The target is SirA, the sporulation inhibitor of replication protein from Bacillaceae.

Target sequence: MERHYYTYLIEEEFASHYFGRESVMFKLFYDYHWTSPDQKSQLAAKQIEFITKPIPAAHIHKRMKMNLCREDYTQVDYVYRLIVPKGSASFIIKDRHIEILAKGPFDAETVFFEVLRKVSPCFLAMDFNMKRYGWLNPVKERNFV

Starting antibody Fv, with each chain numbered sequentially: VH: QVQLQESGPGLVKPSETLSLTCTVSGFSVSESIWHWVRQAPGKGLEWLGVILKSGKTFYNTPFTSRLTISVDTSKNQFSLKLSSVTAADTAVYYCARNGDFTFDHWGQGTLVTVSS VL: EIVLTQSPDFQSVTPKEKVTITCRASQSVDDSLHWYQQKPDQSPKLLIKHASTLQSGIPSRFSGSGSGTDFTLTINSLEAEDAATYYCQQSNKLPYTFGQGTKLEIK

The predicted pose of the binder on its target:
């Protein structure tokens, strides 16, 4: 019912290398996510920083404004919210990842994933609670949804 | 055919900077990621670091403060600089191409001796 | 850092016999484990990639197996030119690491 995605932009070399082997990359992010902040090793953080790119926030904001219909969403700073009948989703831009929180039987978050697909084929979306992950590019998508 | 060749001084004084260049032929340096590996006399292989197509680098822990890897696309080369060297840095230095995160092509290796 | 421990450190073997070299990782490396051959005064050469995939141009007498923490390089019907030092290497987690090496000598 409730879905929580952590979406990272992966360096092209690692996206290409781990295509079909996403479970290896997912385990790195999964272990990092569930480690308490005061126990996180600097090496694990450095490895994630090495294999990912900063979120291109300005480019994403531009794409959001071009592709979202004005009536269905609100924006405050780096947070977008979409509320529709039977569903809602929030899109939160951070420095190195994007959080997408979705509720309800309607997949409101799909609109946000479409925007990200237009920005880069190398976005990896991960739901750590459900242990699901996949590339947002449909050709490279695996175990997503 | 992809070929890699290391070049640089074979003798470096302690506390100075070791500087090596890997010349790539038969392949564009901008189309892969590249590694440096070394081997002290009579010892095993030691991975030093990697450089991505973007120019981002990752260095092995003992070398984080002393190692620099860079790419020169105009000369089809990549290079290694290791500062503040000691006798412990005496080794054969290899450059290597990344092939699916393996080292699928290696240079011939060049011995660098650190001696006063 | 992931430590790779090879066994044995040294082995003297007769031609045409089967040789087995093992590599044990201190934590799982999944299938990101590779094998290299290094002859005296030569550069290492990639033999096996991703635990079991034979590199192009490598004789079929070489094979690899394993996943997780325990890996094996096998040479079926050893030949004289196989005298070398063999290294395993992991690329699952930075920094990348090598095993200490296994020196193989032919009687």
């Amino acid at each position: 019912m409730e879905r929580h995605y952590y979406t990272y932009l992966i360096e092209e070399e690692f996206a290409s290398h781990y295509f079909g082997r996403e479970s290896v990359m997912f385990k790195l992010f999964y272990d990092y996510h569930w480690t308490s902040p005061d126990q996180k090793s600097q090496l694990a953080a450095k490895q994630i920083e090495f294999i990912t790119k900063p979120i291109p926030a300005a480019h994403i904001h531009k794409r959001m404004k071009m592709n979202l219909c004005r009536e269905d969403y609100t924006q405050v700073d780096y947070v977008y919210r979409l509320i529709v009948p039977k569903g809602s989703a929030s899109f939160i831009i951070k420095d190195r990842h994007i959080e997408i929180l979705a509720k309800g039987p309607f997949d409101a978050e799909t609109v946000f994933f479409e925007v990200l697909r237009k920005v880069s084929p190398c976005f990896l979306a991960m739901d750590f609670n459900m242990k699901r992950y996949g590339w947002l590019n449909p050709v490279k998508e695996r175990n997503f949804v | 055919q992809v070929q890699l060749q290391e070049s640089g001084p074979g003798l470096v004084k302690p506390s100075e900077t070791l500087s090596l260049t890997c010349t790539v032929s038969g392949f564009s340096v901008s189309e892969s990621i590249w590694h440096w590996v070394r081997q002290a006399p009579g010892k095993g292989l030691e991975w030093l670091g990697v450089i991505l197509k973007s120019g981002k680098t990752f260095y092995n822990t003992p070398f984080t403060s002393r190692l620099t890897i860079s790419v020169d696309t105009s000369k089809n080369q990549f290079s290694l600089k290791l500062s503040s060297v000691t006798a412990a840095d005496t080794a054969v230095y290899y450059c290597a191409r990344n092939g699916d995160f393996t080292f699928d092509h290696w240079g011939q290796g060049t011995l660098v001796t650190v001696s006063s | 850092e992931i430590v790779l421990t090879q066994s044995p450190d040294f082995q003297s073997v007769t031609p045409k016999e089967k040789v087995t070299i093992t590599c044990r990782a201190s934590q799982s490396v999944d299938d990101s484990l590779h094998w290299y051959q290094q002859k005296p005064d030569q550069s290492p050469k990639l033999l096996i990639k991703h635990a079991s995939t034979l590199q192009s141009g490598i004789p079929s007498r070489f094979s690899g197996s394993g996943s997780g923490t325990d890996f094996t390089l096998t040479i079926n019907s050893l030949e004289a030119e196989d005298a070398a030092t063999y290294y395993c290497q992991q690329s699952n987690k930075l920094p990348y690491t090598f095993g200490q090496g296994t020196k193989l000598e032919i009687k």

Every effect described here rests on a computed assessment of a predicted interface, so neither the structures nor the outcomes are measurements.

## Variant 1: heavy L52F

Heavy L52F is predicted to weaken binding greatly relative to the parent, here the starting design. Heavy Leu52, in CDR-H2, rests against target Glu11, Phe14 and Phe50. The variant has no reliable modelled pose, so its contacts are unknown, but a rigid aromatic ring may be too bulky for a space that suits leucine. The parent is kept.

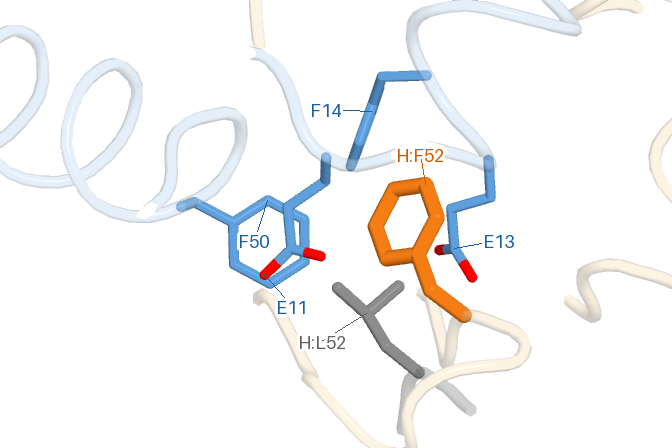
Heavy L52F, with the old side chain in gray, the new one in orange, and target Glu11, Glu13, Phe14 and Phe50 in blue. Throughout, dashed lines are the polar contacts of just the one model drawn; some don't hold up in repeat predictions, and the text doesn't count them.

## Variant 2: heavy K56F + D100T

Heavy K56F + D100T appears highly detrimental to predicted binding. In the parent, heavy Lys56 of CDR-H2 forms a salt bridge with target Glu11 and hydrogen bonds to the backbone of target Glu49, Phe50 and Thr52. Heavy Asp100 of CDR-H3 hydrogen bonds to target His17.

The variant cannot be placed with confidence. Phenylalanine offers neither lysine's charge nor its hydrogen bond donors, a plausible cause, although the threonine may contribute. Both mutations are dropped.

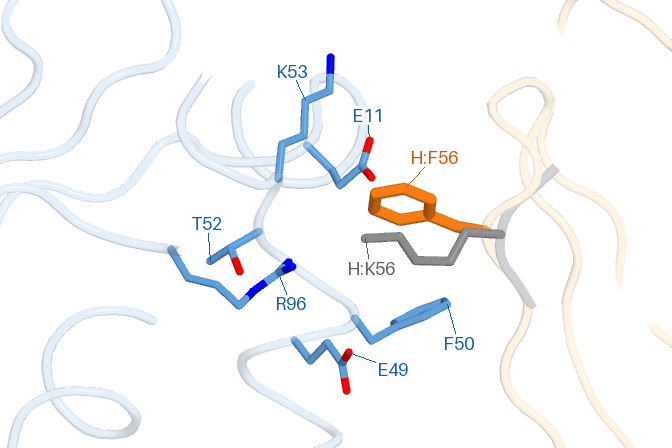
Heavy K56F, laid onto the parent's pose, near target Glu11, Glu49, Phe50 and Thr52.

## Variant 3: heavy L52K + F58M

With heavy L52K + F58M, predicted affinity is lower than the parent's. The new heavy Lys52 pairs with target Glu11 and bonds to the backbone of target Phe50, while heavy Lys56 loses those same interactions and its bond to target Glu49. The lysines seem to compete for one site.

Nearby in CDR-H2, heavy Phe58 lies across target Leu43, Lys46, Gln47 and Phe50, of which methionine retains only Lys46 and Phe50. Either change could be costly, and neither is kept.

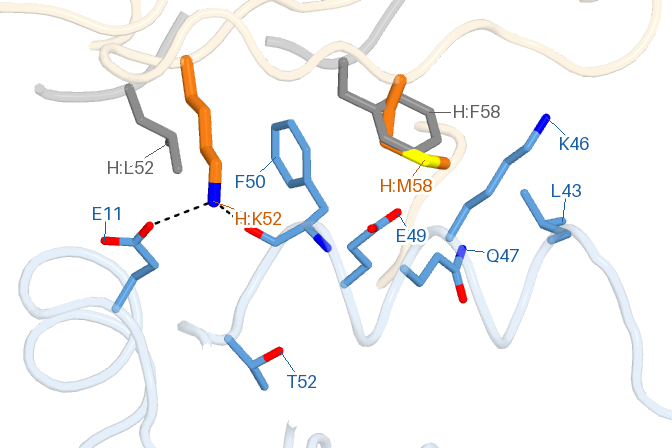
Heavy L52K + F58M among target Glu11, Leu43, Lys46, Gln47 and Phe50.

## Variant 4: heavy F101L + light N92F

In the heavy F101L + light N92F variant, modelled recognition of the target is better. Light Asn92, in CDR-L3, only grazes target Tyr18 and Val24. Phenylalanine settles against target Val24, Lys27 and Leu28, and its backbone bonds to target Gln47. In CDR-H3, heavy Leu101 keeps the old ring's contacts with target Phe14 and His17 and adds target Tyr18.

Neighbours gain too: light His50 meets target Arg21, and light Lys93 reaches target Leu28 and forms a salt bridge with target Asp31. Covering more nonpolar surface probably helps, though the credit cannot be divided. This variant becomes the parent.

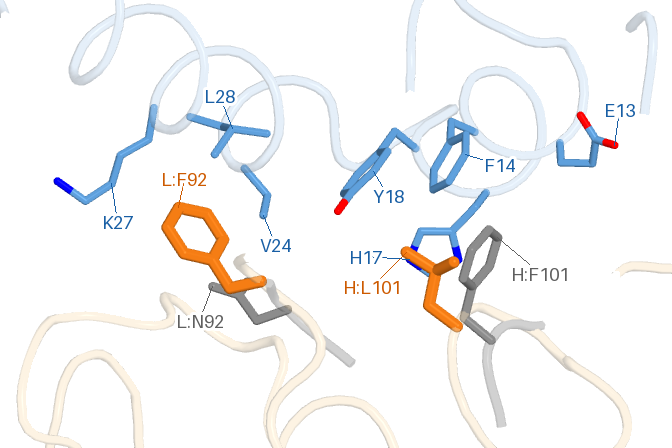
Heavy F101L + light N92F with target Phe14, His17, Tyr18, Val24, Lys27 and Leu28.

## Variant 5: heavy D100S

Heavy D100S leaves predicted binding essentially unchanged relative to the parent. Heavy Asp100 lies against target His17 and hydrogen bonds to it, whereas the shorter serine hardly reaches it. The bridge from light Lys93 to target Asp31 also disappears. Neither interaction seems essential, perhaps because water can satisfy these polar groups about as well. The parent stays.

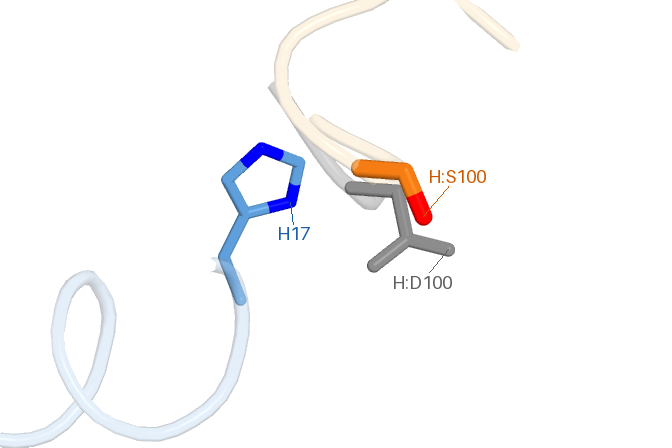
Heavy D100S beside target His17.

## Variant 6: heavy K53E + L101V

Heavy K53E + L101V appears severely detrimental to modelled binding. Heavy Lys53, in CDR-H2, contacts target Glu13 through packing and a backbone hydrogen bond, while heavy Leu101 touches target Phe14, His17 and Tyr18. No dependable pose emerges for the variant. Glutamate may be repelled by the acidic stretch around target Glu13, and valine may fall short of the aromatic rings. Both are discarded.

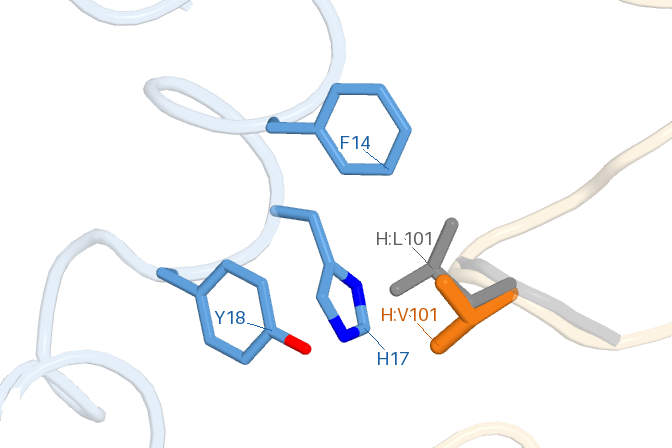
Heavy L101V, laid onto the parent's pose, with target Phe14, His17 and Tyr18.

## Variant 7: heavy L101E + light D30G

The expected affinity of heavy L101E + light D30G is far below the parent's. Heavy Leu101 sits among target aromatic residues, and light Asp30, in CDR-L1, leans on target Val24. The variant's pose is too uncertain to read. Burying a charge among the rings could be expensive, and glycine removes a side chain while possibly loosening its loop. The parent is retained.

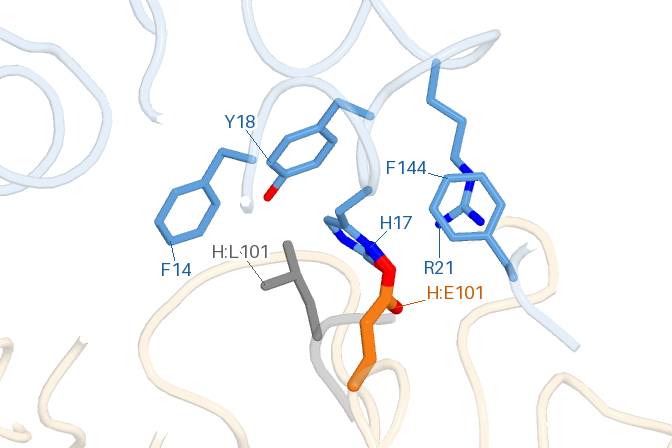
Heavy L101E near target Phe14, His17, Tyr18 and Arg21.

## Variant 8: light L94F

With light L94F, predicted recognition of the target improves. At this CDR-L3 position, both residues contact target Gln47 and Phe50 and bond through their backbone to that glutamine. The larger ring may fit the target's aromatic surface more fully.

The contact changes lie elsewhere: heavy Ile33 gains target Phe14 as heavy Leu101 loses it, heavy Leu52 reaches target Glu13, and heavy Lys53 forms a salt bridge with target Glu12. A small resettling of the interface may therefore explain the gain. This is the new parent.

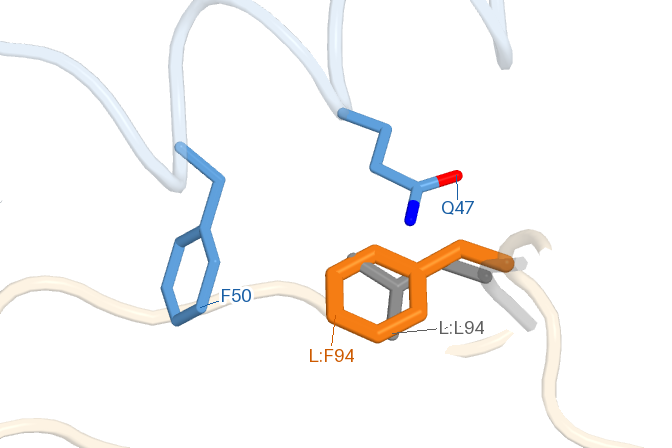
Light L94F with target Gln47 and Phe50.

## Variant 9: heavy N98L + light D30V

Heavy N98L + light D30V is predicted to improve binding relative to the parent. In CDR-H3, heavy Leu98 preserves the asparagine's backbone hydrogen bond to target His17 and adds packing against that residue. Light Asp30 by now only brushes target Val24, whereas valine rests on target Lys27.

Both mutations replace polar groups with nonpolar contact, which even lysine can accept along its hydrocarbon stem. Their separate contributions are unknown, and both are carried forward.

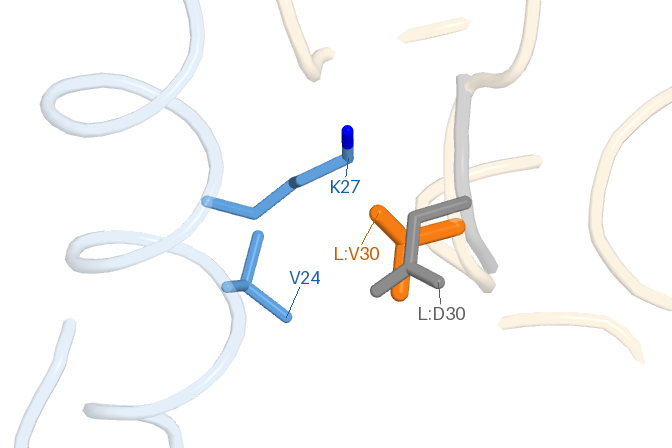
Light D30V with target Val24 and Lys27.

## Variant 10: light D31P

Light D31P appears inconsequential for predicted binding. Light Asp31, in CDR-L1, makes only glancing contact with target Arg21 and Val24. Proline sits more firmly on that valine, but heavy Phe58 loses touch with target Gln47. These changes may cancel, or both may be minor. The parent stays.

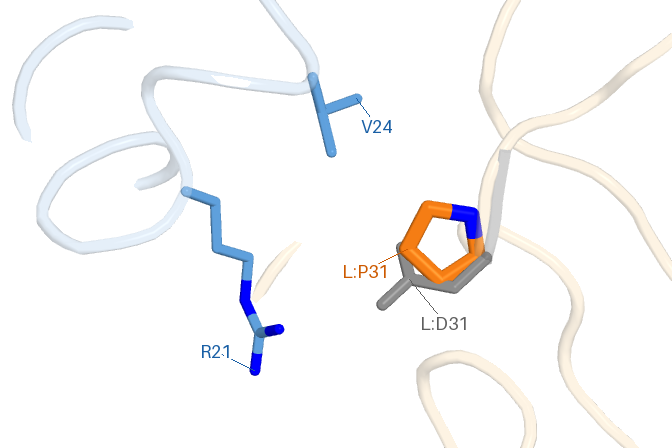
Light D31P near target Arg21 and Val24.

## Variant 11: heavy E31S + D100S

Heavy E31S + D100S seems to have about the same computed affinity as the parent. Heavy Glu31, in CDR-H1, forms a salt bridge with target Arg142, and heavy Asp100 now forms one with target Arg21. Heavy Ser31 has no lasting contact, and heavy Ser100 merely skims target His17. A salt bridge can add little when its attraction only repays the cost of shedding water, as may be true here. Neither serine is adopted.

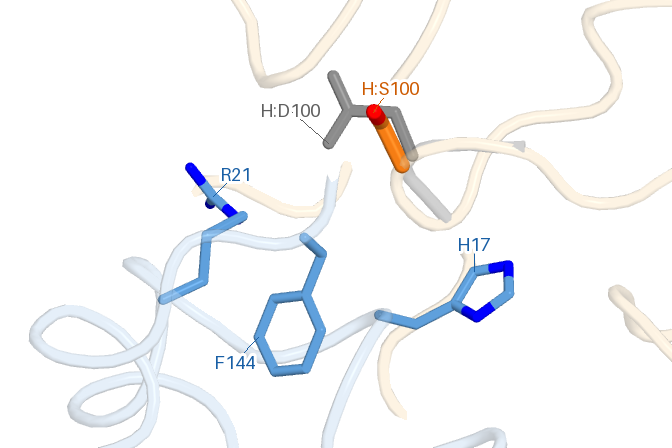
Heavy D100S with target His17, Arg21 and Phe144.

## Variant 12: heavy L101D + light F92E

In the heavy L101D + light F92E variant, modelled recognition is much poorer. Heavy Asp101 gains hydrogen bonds with target His17 and Tyr18 but loses leucine's packing on the histidine. Light Glu92 forms a salt bridge with target Lys27 in place of the ring's coverage of target Val24, Lys27 and Leu28. The new polar interactions apparently cannot make up for the lost nonpolar contact. The parent is kept.

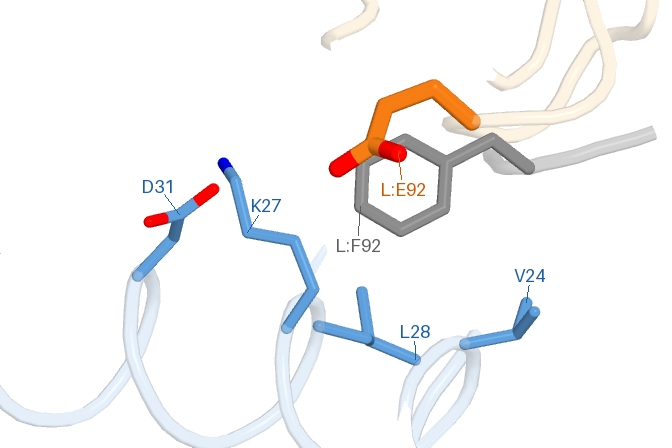
Light F92E with target Val24, Lys27, Leu28 and Asp31.

## Variant 13: heavy T57M + light F92M

Heavy T57M + light F92M weakens predicted binding relative to the parent. Heavy position 57, in CDR-H2, scarcely reaches target Phe50 with either side chain. Light Met92 keeps target Val24 and Lys27 and gains a backbone bond to target Gln47, but loses target Leu28. Light Ser32 also picks up target Val24. Flexible methionine may suit this patch less well than a flat ring, though the heavy mutation could matter too. Neither is retained.

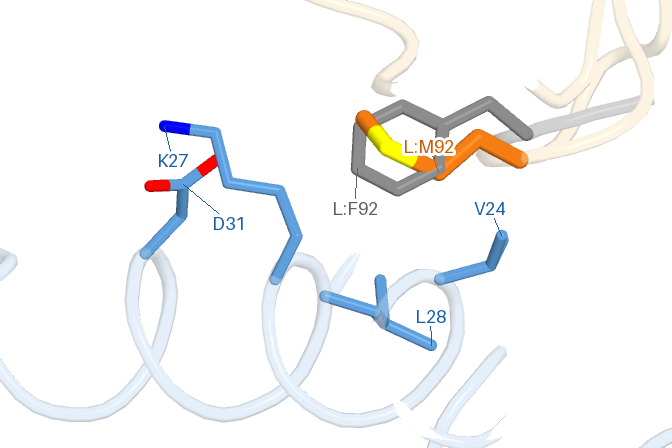
Light F92M with target Val24, Lys27, Leu28 and Asp31.

## Variant 14: heavy S32N + V50T

Heavy S32N + V50T appears to make little difference to computed binding. In CDR-H1, heavy Ser32 lies at the fringe of target Glu13 and His17, and asparagine reaches far enough to hydrogen bond to the histidine. In CDR-H2, heavy Thr50 contacts target Phe50 as the similarly shaped valine does. The added bond may be worth little, or may be offset by a hydroxyl beside a nonpolar ring. The parent stands.

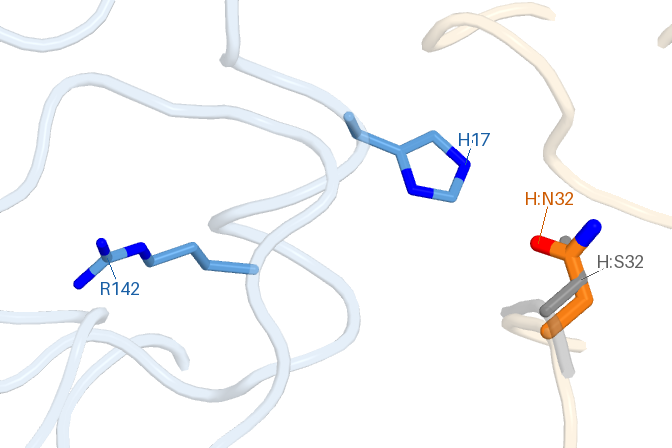
Heavy S32N near target His17 and Arg142.

## Variant 15: heavy K56R + L101Y

Compared with the parent, heavy K56R + L101Y has lower predicted affinity. Heavy Arg56 keeps the bridge to target Glu11 and the bonds to target Glu49 and Phe50, but loses the backbone of target Thr52. Heavy Tyr101 adds bonds to the backbone of target His17 and Tyr18 and contact with target Arg21.

Meanwhile, heavy Leu98 loses its hold on target His17, and heavy Asp100 its bridge to target Arg21. The larger tyrosine may gain contacts at its neighbours' expense. Both mutations are dropped.

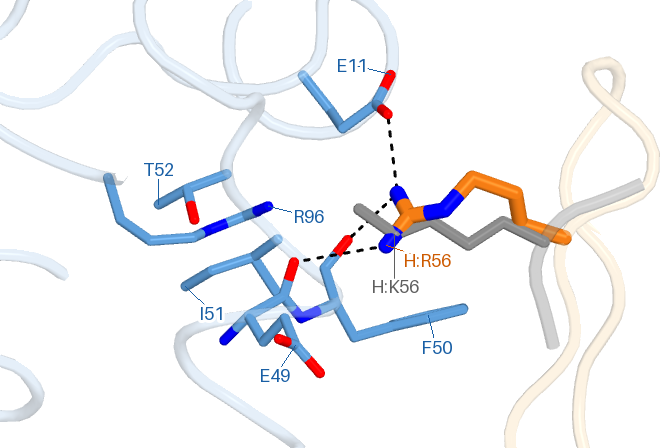
Heavy K56R with target Glu11, Glu49, Phe50, Thr52 and Arg96.

## Variant 16: heavy K56L + light F94L

With heavy K56L + light F94L, predicted recognition is far poorer. Heavy Leu56 still touches target Phe50 but lacks lysine's salt bridge and hydrogen bonds. Light Leu94 retains target Gln47 and Phe50, yet reverses the mutation favored in variant 8. Heavy Ile33 also loses target His17, and heavy Leu52 loses target Glu13. Both mutations probably contribute, and the parent remains.

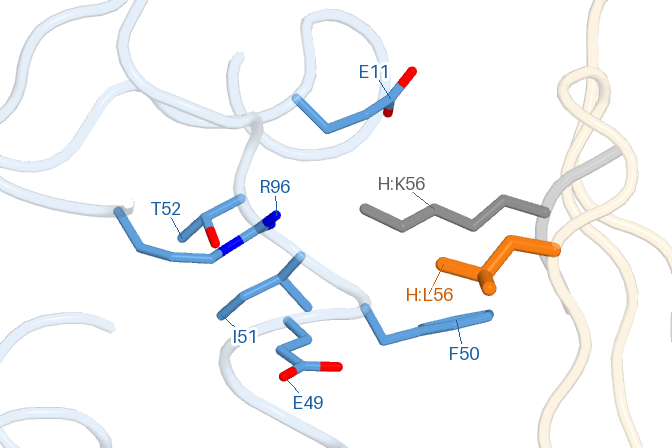
Heavy K56L with target Glu11, Glu49, Phe50, Thr52 and Arg96.

## Variant 17: heavy F58Y + light F92M

Heavy F58Y + light F92M is predicted to bind more weakly than the parent. Heavy Tyr58 keeps target Lys46, Gln47 and Phe50 but loses target Leu43. Light Met92 this time covers target Val24, Lys27 and Leu28, just as phenylalanine does, so its contacts reveal no defect. The decline shared with variant 13 casts suspicion on methionine without isolating it. Neither mutation is kept.

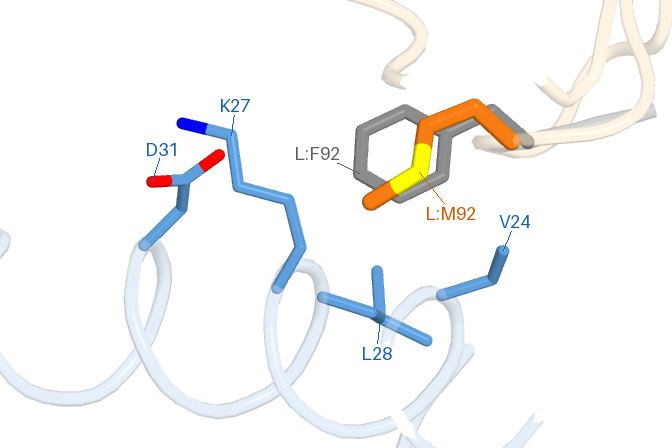
Light F92M beside target Val24, Lys27, Leu28 and Asp31.

## What the predictions favor against SirA

The best design is variant 9, predicted to bind far better than the start. It carries heavy N98L + F101L and light D30V + N92F + L94F.

Final sequences: VH: QVQLQESGPGLVKPSETLSLTCTVSGFSVSESIWHWVRQAPGKGLEWLGVILKSGKTFYNTPFTSRLTISVDTSKNQFSLKLSSVTAADTAVYYCARLGDLTFDHWGQGTLVTVSS VL: EIVLTQSPDFQSVTPKEKVTITCRASQSVVDSLHWYQQKPDQSPKLLIKHASTLQSGIPSRFSGSGSGTDFTLTINSLEAEDAATYYCQQSFKFPYTFGQGTKLEIK

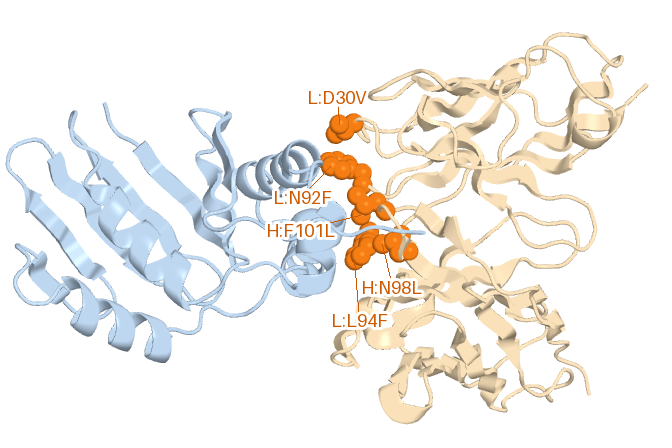
The final complex, with the target in pale blue, the binder in pale orange and side chains that differ from the start as orange spheres.

The predictions favor surrounding target Phe50 with well-fitted nonpolar side chains, notably heavy Leu52, heavy Phe58 and light Phe94. Single mutations show that fit is local: phenylalanine beats leucine at light 94 but fares far worse at heavy 52. Beside this cluster, lysine seems preferred at heavy 56, where it engages target Glu11 and the nearby backbone. Heavy Lys53 likewise complements target Glu12 and Glu13.

They also favor leucines at heavy 98 and 101 around target His17 and Tyr18, phenylalanine at light 92 over target Val24, Lys27 and Leu28, and valine at light 30. These preferences, like those for the lysines and heavy Phe58, come from paired mutations and are individually less certain.

The modelled results argue against acidic residues at heavy 53, heavy 101 or light 92, nonpolar replacements for heavy Lys56, and a competing lysine at heavy 52. Heavy 31, 32 and 100 and light 31 tolerate the changes tried, so their polar contacts appear to offer less than close packing at the main patches.